Researcher: This site mixes oily side chains with charged ones, so a binder must cover the former without leaving the latter stranded. The target is a PIN domain-containing protein from Actinomycetes, and the binder is a 63-residue minibinder.

Target: MTQRVLVDANVLFAKTTMDWLFLLRCDNPGMFQLCATEDILAEVLANMRKKHPTAPGHVTRHRADLMRTFLDEILDDYSGDLSFTGNDPDDYHVHAAAVTCRADLLLTQNDPADFTRNPDEEVYEIIAPDEFFCLVAQSNPMCLRPIVERQLEYWQKRPRYLQLDDALTTAGCPAFGLRFREELQRLAFD

Starting binder: DDDEDFFLFYLLFEKYYKKHGKENFKDTVESFVEEFGFEDIDYLLKVLGFKSLDEMYKHFERN

In silico complex, binder last:
């Protein structure tokens, strides 16, 4: 059964979590679908511009192109004025989108309390990227090796090469970072 | 520069090639370059880490 995953802006804004989310989606067809809204995409782009106000226009355009390509669905609409018990009114739209699309999972780095007082009563389950990435890898262990091999080929010529596993830990994905490091060790036999 | 990260464009091209691939690989790459706003084929080869179109073709043709 294909899981519907509503993706919060903070997961798409952080490059490390975005990269791994899309890498895992592409190598696991039929396991899950990634959903967002125009408001979520706008939030990502706004935060990118705020962080780097003088960056060239193509930087944000490239991010938008990536998100539109790798997300399975950008929702047409979501309901206004739904019941909302979360602590952060700015997160209403994420909650409403998850309810409207009947998401199985809401993927976010935020505290569940931001979205709902009663997580166990919602139609969706709130999950962080670290746990979600581990679940994907447990369900299909064969998917990691091709991804790791391609990352090594791309990054070995770049300053970031020796920090790939540390990037996952820094991005709040320490458990998945250990799984990545295990795969690196298996590839060390050359 | 070094801060600009094109790794996901590697995956983007793979997805594009599977969906929109033409018999002529160069034509496929030219279409990708135009659609996603890259400067030219040589720039795309550089940022994706290929020495030539032939190397890129062999890579994406391989299963």
């Amino acid at each position: 059964m294909t899981q519907r995953v509503l993706v919060d802006a903070n997961v798409l804004f952080a490059k490390t979590t975005m990269d791994w989310l899309f890498l895992l989606r592409c190598d696991n067809p039929g396991m899950f679908q990634l959903c967002a809204t125009e408001d979520i995409l706008a939030e990502v782009l706004a935060n990118m511009r705020k962080k780097h106000p003088t960056a060239p226009g193509h930087v944000t355009r490239h991010r938008a192109d990536l998100m539109r390509t790798f997300l399975d669905e950008i929702l047409d609409d979501y309901s206004g004025d739904l019941s909302f018990t979360g602590n952060d009114p700015d997160d209403y739209h994420v909650h409403a989108a998850a309810v409207t699309c009947r998401a199985d999972l809401l993927l976010t780095q935020n505290d569940p309390a931001d979205f709902t007082r009663n997580p166990d009563e919602e139609v969706y389950e709130i999950i962080a990227p670290d746990e979600f990435f581990c679940l994907v890898a447990q369900s299909n262990p064969m998917c990691l090796r091709p991804i790791v091999e391609r990352q090594l080929e791309y990054w070995q010529k770049r300053p970031r090469y020796l920090q790939l596993d540390d990037a996952l830990t820094t991005a709040g994905c320490p458990a998945f970072g250990l799984r990545f490091r295990e795969e690196l060790q298996r590839l060390a036999f050359d | 520069d070094d801060d600009e990260d094109f790794f996901l464009f590697y995956l983007l091209f793979e997805k594009y090639y599977k969906k929109h691939g033409k018999e002529n690989f160069k034509d496929t790459v030219e279409s990708f370059v135009e659609e996603f706003g890259f400067e030219d084929i040589d720039y795309l080869l550089k940022v994706l880490g290929f020495k030539s179109l032939d190397e890129m073709y062999k890579h994406f043709e391989r299963n």

Modeller: All structures and binding effects here are computed estimates, untested by experiment. Initially, the binder's first helix lays F7, L8, F9, L11 and L12 across a surface that includes target F22, L23, L66, F70 and Y154. Binder F6, F36 and V47 add backbone hydrogen bonds.

Researcher: What does K46R do in the binder's third helix?

Modeller: Predicted binding is essentially unchanged. The lysine only grazes target R158, and arginine keeps the positive charge without finding a lasting partner. The starting design remains the running best.

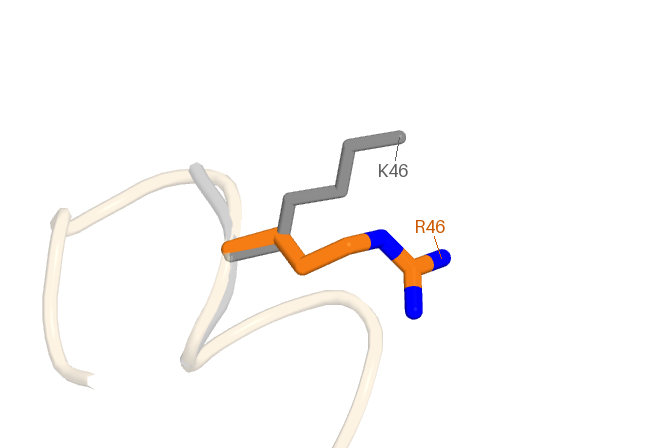
K46R, with the old binder laid onto the new pose, the old side chain gray and the new orange, and no target residue (blue in these close-ups) near enough to draw. Here and below, any dashes link polar atoms that lie close in one sampled model; the text goes by what most predictions agree on, which may be fewer bonds.

Researcher: And F9Q, Y10E and L48N together?

Modeller: The predicted effect is negative, and the variant cannot be placed reliably. F9 rests against target H62 and L66, whereas Y10 has no regular partner and L48 just brushes target Y154. Losing the F9 ring may matter, but the mutations cannot be separated. None is kept.

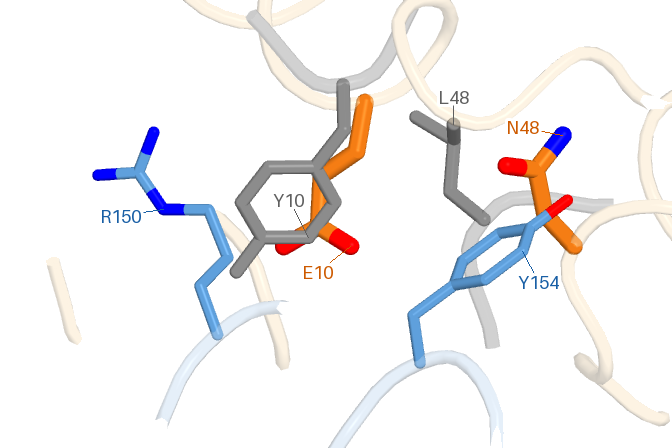
Y10E and L48N, with target R150 and Y154.

Researcher: What about Y10Q alone?

Modeller: This is expected to be a much stronger binder. Where tyrosine makes no consistent contact, glutamine settles against target Y154. A slimmer, flexible, neutral side chain plausibly fits better beside that ring. This becomes the running best.

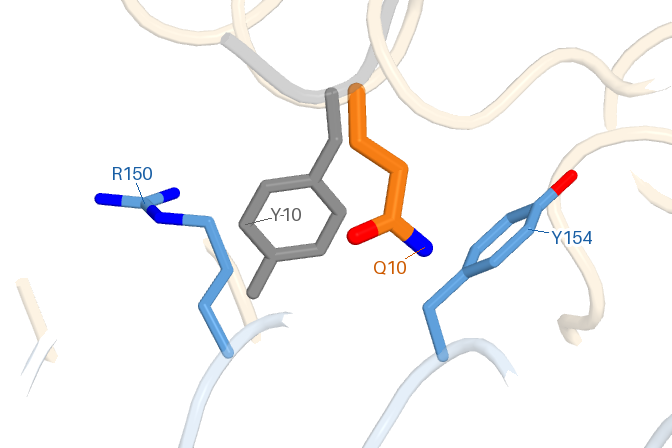
Y10Q, with target R150 and Y154.

Researcher: Suppose the second helix takes F36Y.

Modeller: The modelled interface deteriorates, so F36 stays. Both rings lie against target D65, with the same backbone hydrogen bond to target H62. The added hydroxyl gains no partner, but the contacts do not explain the decline.

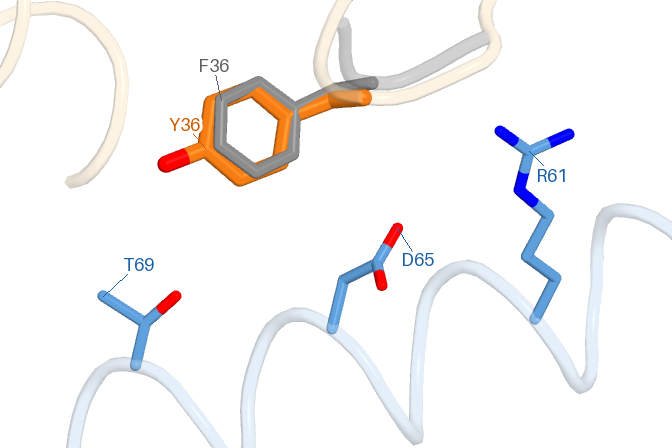
F36Y, with target R61, D65 and T69.

Researcher: How about F7W, L8K, E14Y and F36Y?

Modeller: That set is predicted to diminish binding sharply, leaving no trustworthy pose, and is dropped. In the running best, F7 nestles among target L23, R150, Q151, Y154 and W155, L8 meets target M18, D19, F22 and L66, and E14 forms a salt bridge with target R150. Extra bulk, a charge in an oily patch and the removal of that bridge could all contribute, as could F36Y.

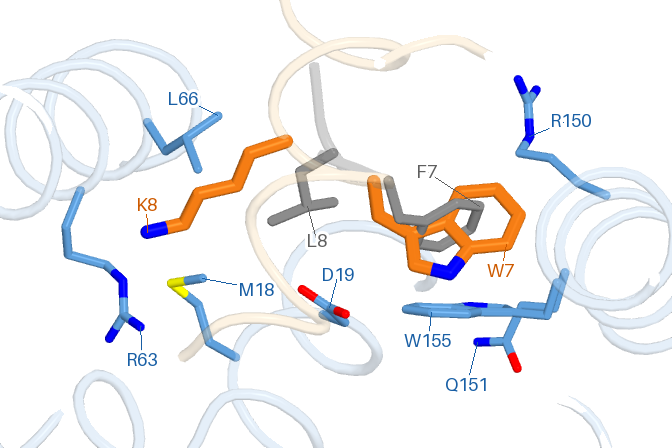
F7W and L8K laid onto the earlier pose, with target residues including M18, D19, L66 and W155.

Researcher: Does D3E, in the opening loop, change anything?

Modeller: The predicted effect is neutral. Aspartate skims target H52, V59 and R63, while the longer glutamate holds on to nothing. Binder D2 gains a salt bridge with target K51, but the running best stands.

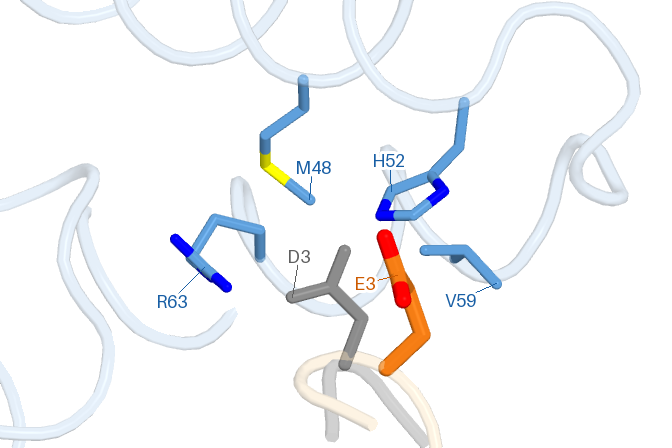
D3E, with target M48, H52, V59 and R63.

Researcher: And D3E combined with F6Y and F7P?

Modeller: The modelled interface improves, and all three are carried forward. Y6 keeps the backbone hydrogen bond that F6 makes to target Y154, now also lying among target K15, M18, R63 and L66 and hydrogen bonding to R63. Tyrosine offers both a ring and a polar tip for such mixed surroundings. P7 gives up some of phenylalanine's reach but fits against target D19, Y154 and W155, and proline often suits the start of a helix.

E3 now hydrogen bonds to target H52. Binder E4 engages target H62 and binder D5 pairs with target R158, though binder L12 loses target F70. The loop appears to seat better, but no single mutation can be credited.

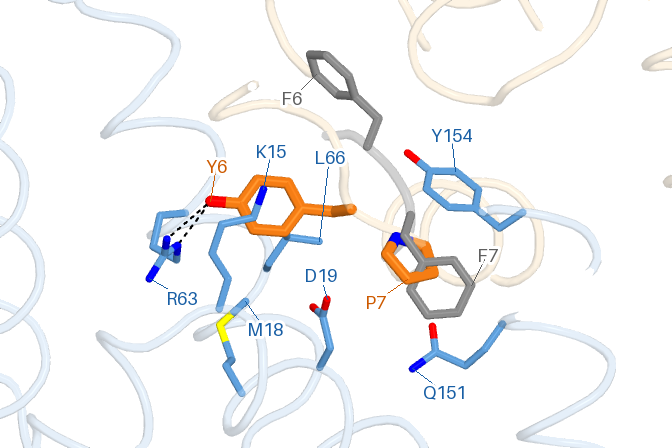
F6Y and F7P, with target residues including K15, D19, R63 and Y154.

Researcher: What follows from L45A in the third helix?

Modeller: It is expected to reduce affinity greatly, so L45 stays. Neither side chain holds a contact with the target. Yet binder V47 loses its backbone hydrogen bond to target R158, and binder Q10 leaves target Y154 for a hydrogen bond with R150. The leucine may support the binder's own fold, positioning the residues that do touch.

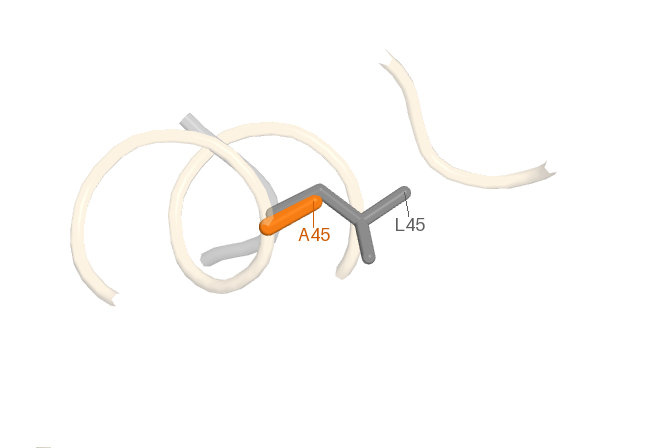
L45A, with no target residue near enough to draw.

Researcher: Take L11W, E14W and H59K.

Modeller: The predicted effect is strongly negative, with no dependable pose, and the variant is set aside. L11 fits among target L23, C26, F70 and R150, where tryptophan may be too large. E14W removes the charge that pairs with target R150, while binder H59 only brushes target E153. The cost cannot be apportioned.

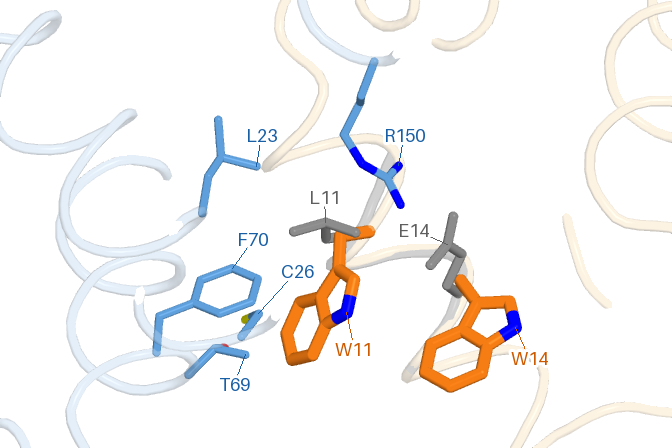
L11W and E14W laid onto the earlier pose, with target L23, C26, T69, F70 and R150.

Researcher: What happens with L8Y, L12F, Y43R and K46L?

Modeller: This variant is expected to be a far weaker binder and is not kept. Its placement is too uncertain to describe new contacts. L8 is surrounded by target D19, F22, L23, L66 and F70, and L12 meets target L66 and T69, so aromatic rings could crowd that surface. Y43 grazes target H58 and K46 bonds through its backbone to target R158, and those mutations may contribute too.

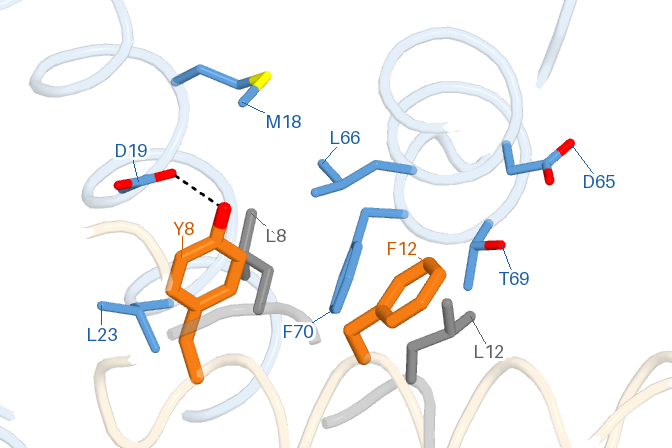
L8Y and L12F, with target residues including D19, L23, L66, T69 and F70.

Researcher: And Y43H by itself?

Modeller: It is predicted to boost binding and joins the running best. Histidine rests against target H58, which tyrosine hardly reaches, suggesting that the smaller ring fits more closely. Binder E4 trades target H62 for a hydrogen bond to H58, and binder Q10 bonds to target E153 and K157, while binder L11 loses target L23. Some of the benefit may therefore be indirect.

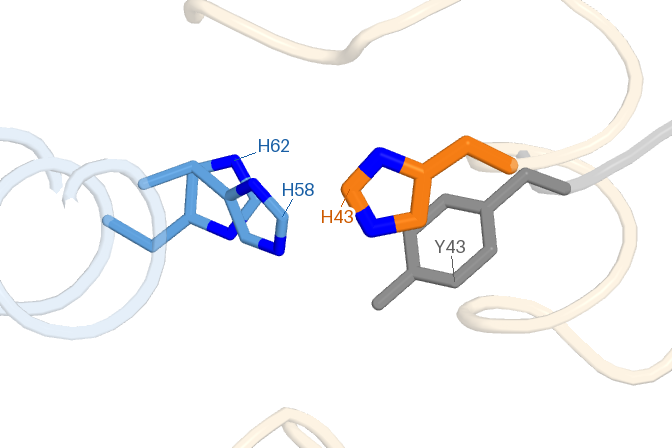
Y43H, with target H58 and H62.

Researcher: What does F36Y do on this background?

Modeller: Expected affinity stays about level, and F36 is retained. The backbone hydrogen bond to target H62 persists, while the one from binder G37 disappears. As before, the hydroxyl finds no partner.

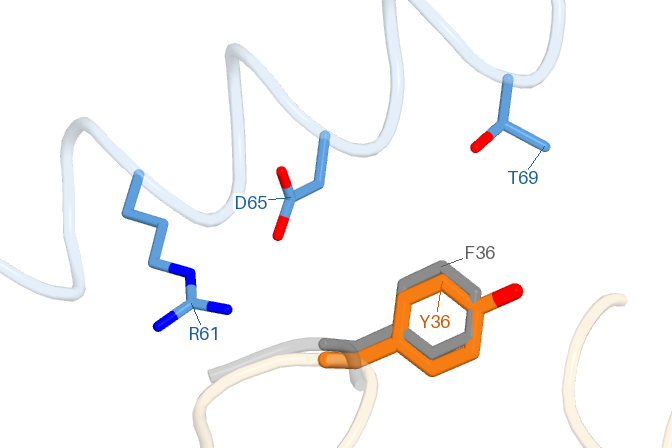
F36Y, with target R61, D65 and T69.

Researcher: Consider Y6E, L11R and V47S.

Modeller: Predicted binding diminishes, and the binder adopts a different pose. E6 loses tyrosine's contacts, including the hydrogen bond to target R63. R11 keeps target C26 but not F70 or R150, and S47 lacks valine's backbone bonds to target Y154 and R158. Replacing these largely nonpolar side chains probably unseats the binder, though their shares are unknown. The running best stands.

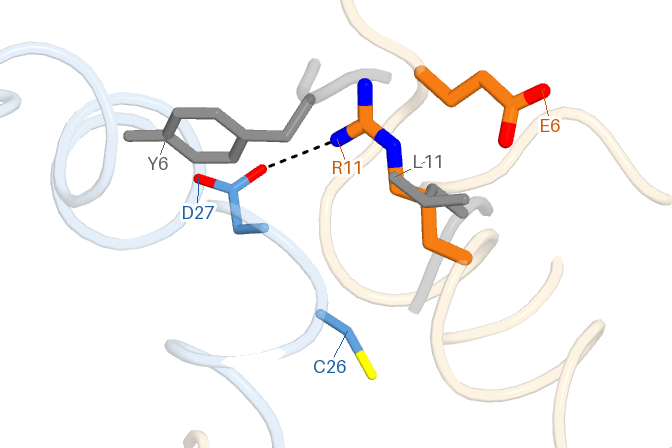
Y6E and L11R, with the old binder laid onto the new pose, beside target C26 and D27.

Researcher: How do E4S, D5N and P7H fare?

Modeller: They are expected to reduce affinity and are dropped. The pose slides: S4 moves from target H58 and V59 to K15, and H7 from target D19, Y154 and W155 to L23, I147 and R150. N5 meets target D19 and L66 but lacks aspartate's salt bridge to target R158. Binder E3 also loses target H52. New contacts, including binder E55 pairing with target K157, apparently do not make up for the loop's old arrangement.

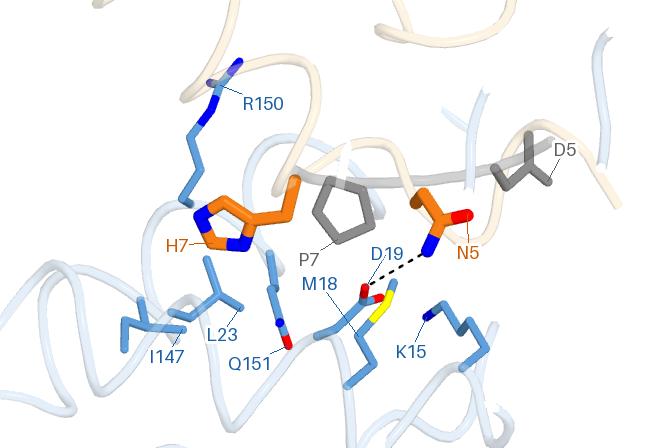
D5N and P7H, with target residues including D19, L23, I147 and R150.

Researcher: And F36H, G37L, L48V and G49A?

Modeller: The predicted effect is positive, and all four are kept. H36 retains the backbone bond to target H62 and adds close contact and a hydrogen bond with target D65, a natural partner for histidine. L37 trades glycine's backbone bond to target H62 for contact with R61. V48 loses leucine's backbone bond to target R158 and only skims Y154, but A49 nestles against target Y154 and K157 and bonds to K157 through its backbone, where glycine hardly touches.

Hydrogen bonds from binder D2, E4 and Q10 to target K15, H58 and E153, respectively, are lost. The gain belongs to the set as a whole.

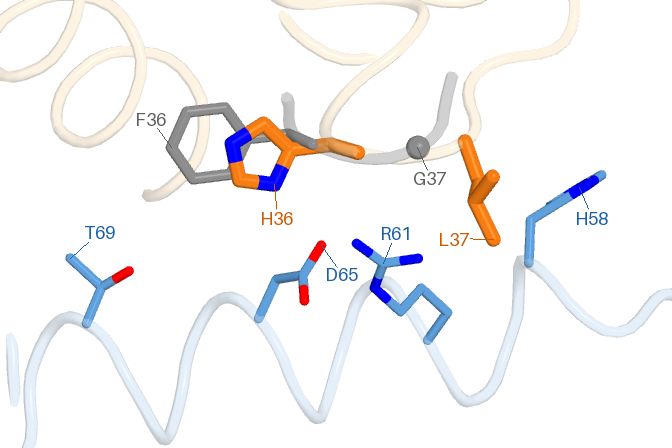
F36H and G37L, with target H58, R61, D65 and T69.

Researcher: Which design is best overall?

Modeller: This last one, carrying D3E, F6Y, F7P, Y10Q, F36H, G37L, Y43H, L48V and G49A. Its interface is modelled with confidence, and it is expected to bind far more strongly than the start.

Final binder: DDEEDYPLFQLLFEKYYKKHGKENFKDTVESFVEEHLFEDIDHLLKVVAFKSLDEMYKHFERN

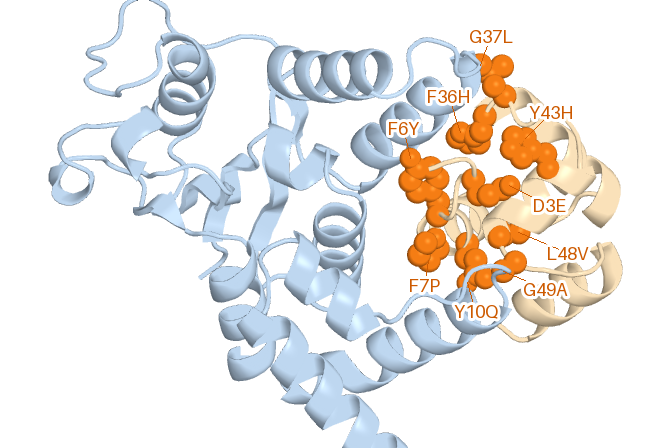
The final complex, with the target pale blue, the binder pale orange and side chains that differ from the start as orange spheres.

Researcher: So what does this target want from a binder?

Modeller: The predictions favor a nonpolar first helix, with leucines at binder positions 8, 11 and 12 and phenylalanine at 9 covering target F22, L23, L66 and F70. Ahead of these, they favor an acidic D5 for target R158, a Y6 that bonds to target R63, and a compact P7 by target Y154 and W155. Around the edge, they favor histidine at binder 36 and 43, facing target D65 and H58, with L37 against target R61 and a small A49 by target K157.

The mutations supported individually are Y10Q and Y43H, both replacing tyrosine with something smaller and polar. Other preferences mostly rest on combined mutations. The predictions argue against variants that put charges or larger rings at binder 8 and 11, and against trimming L45, which matters even without touching the target.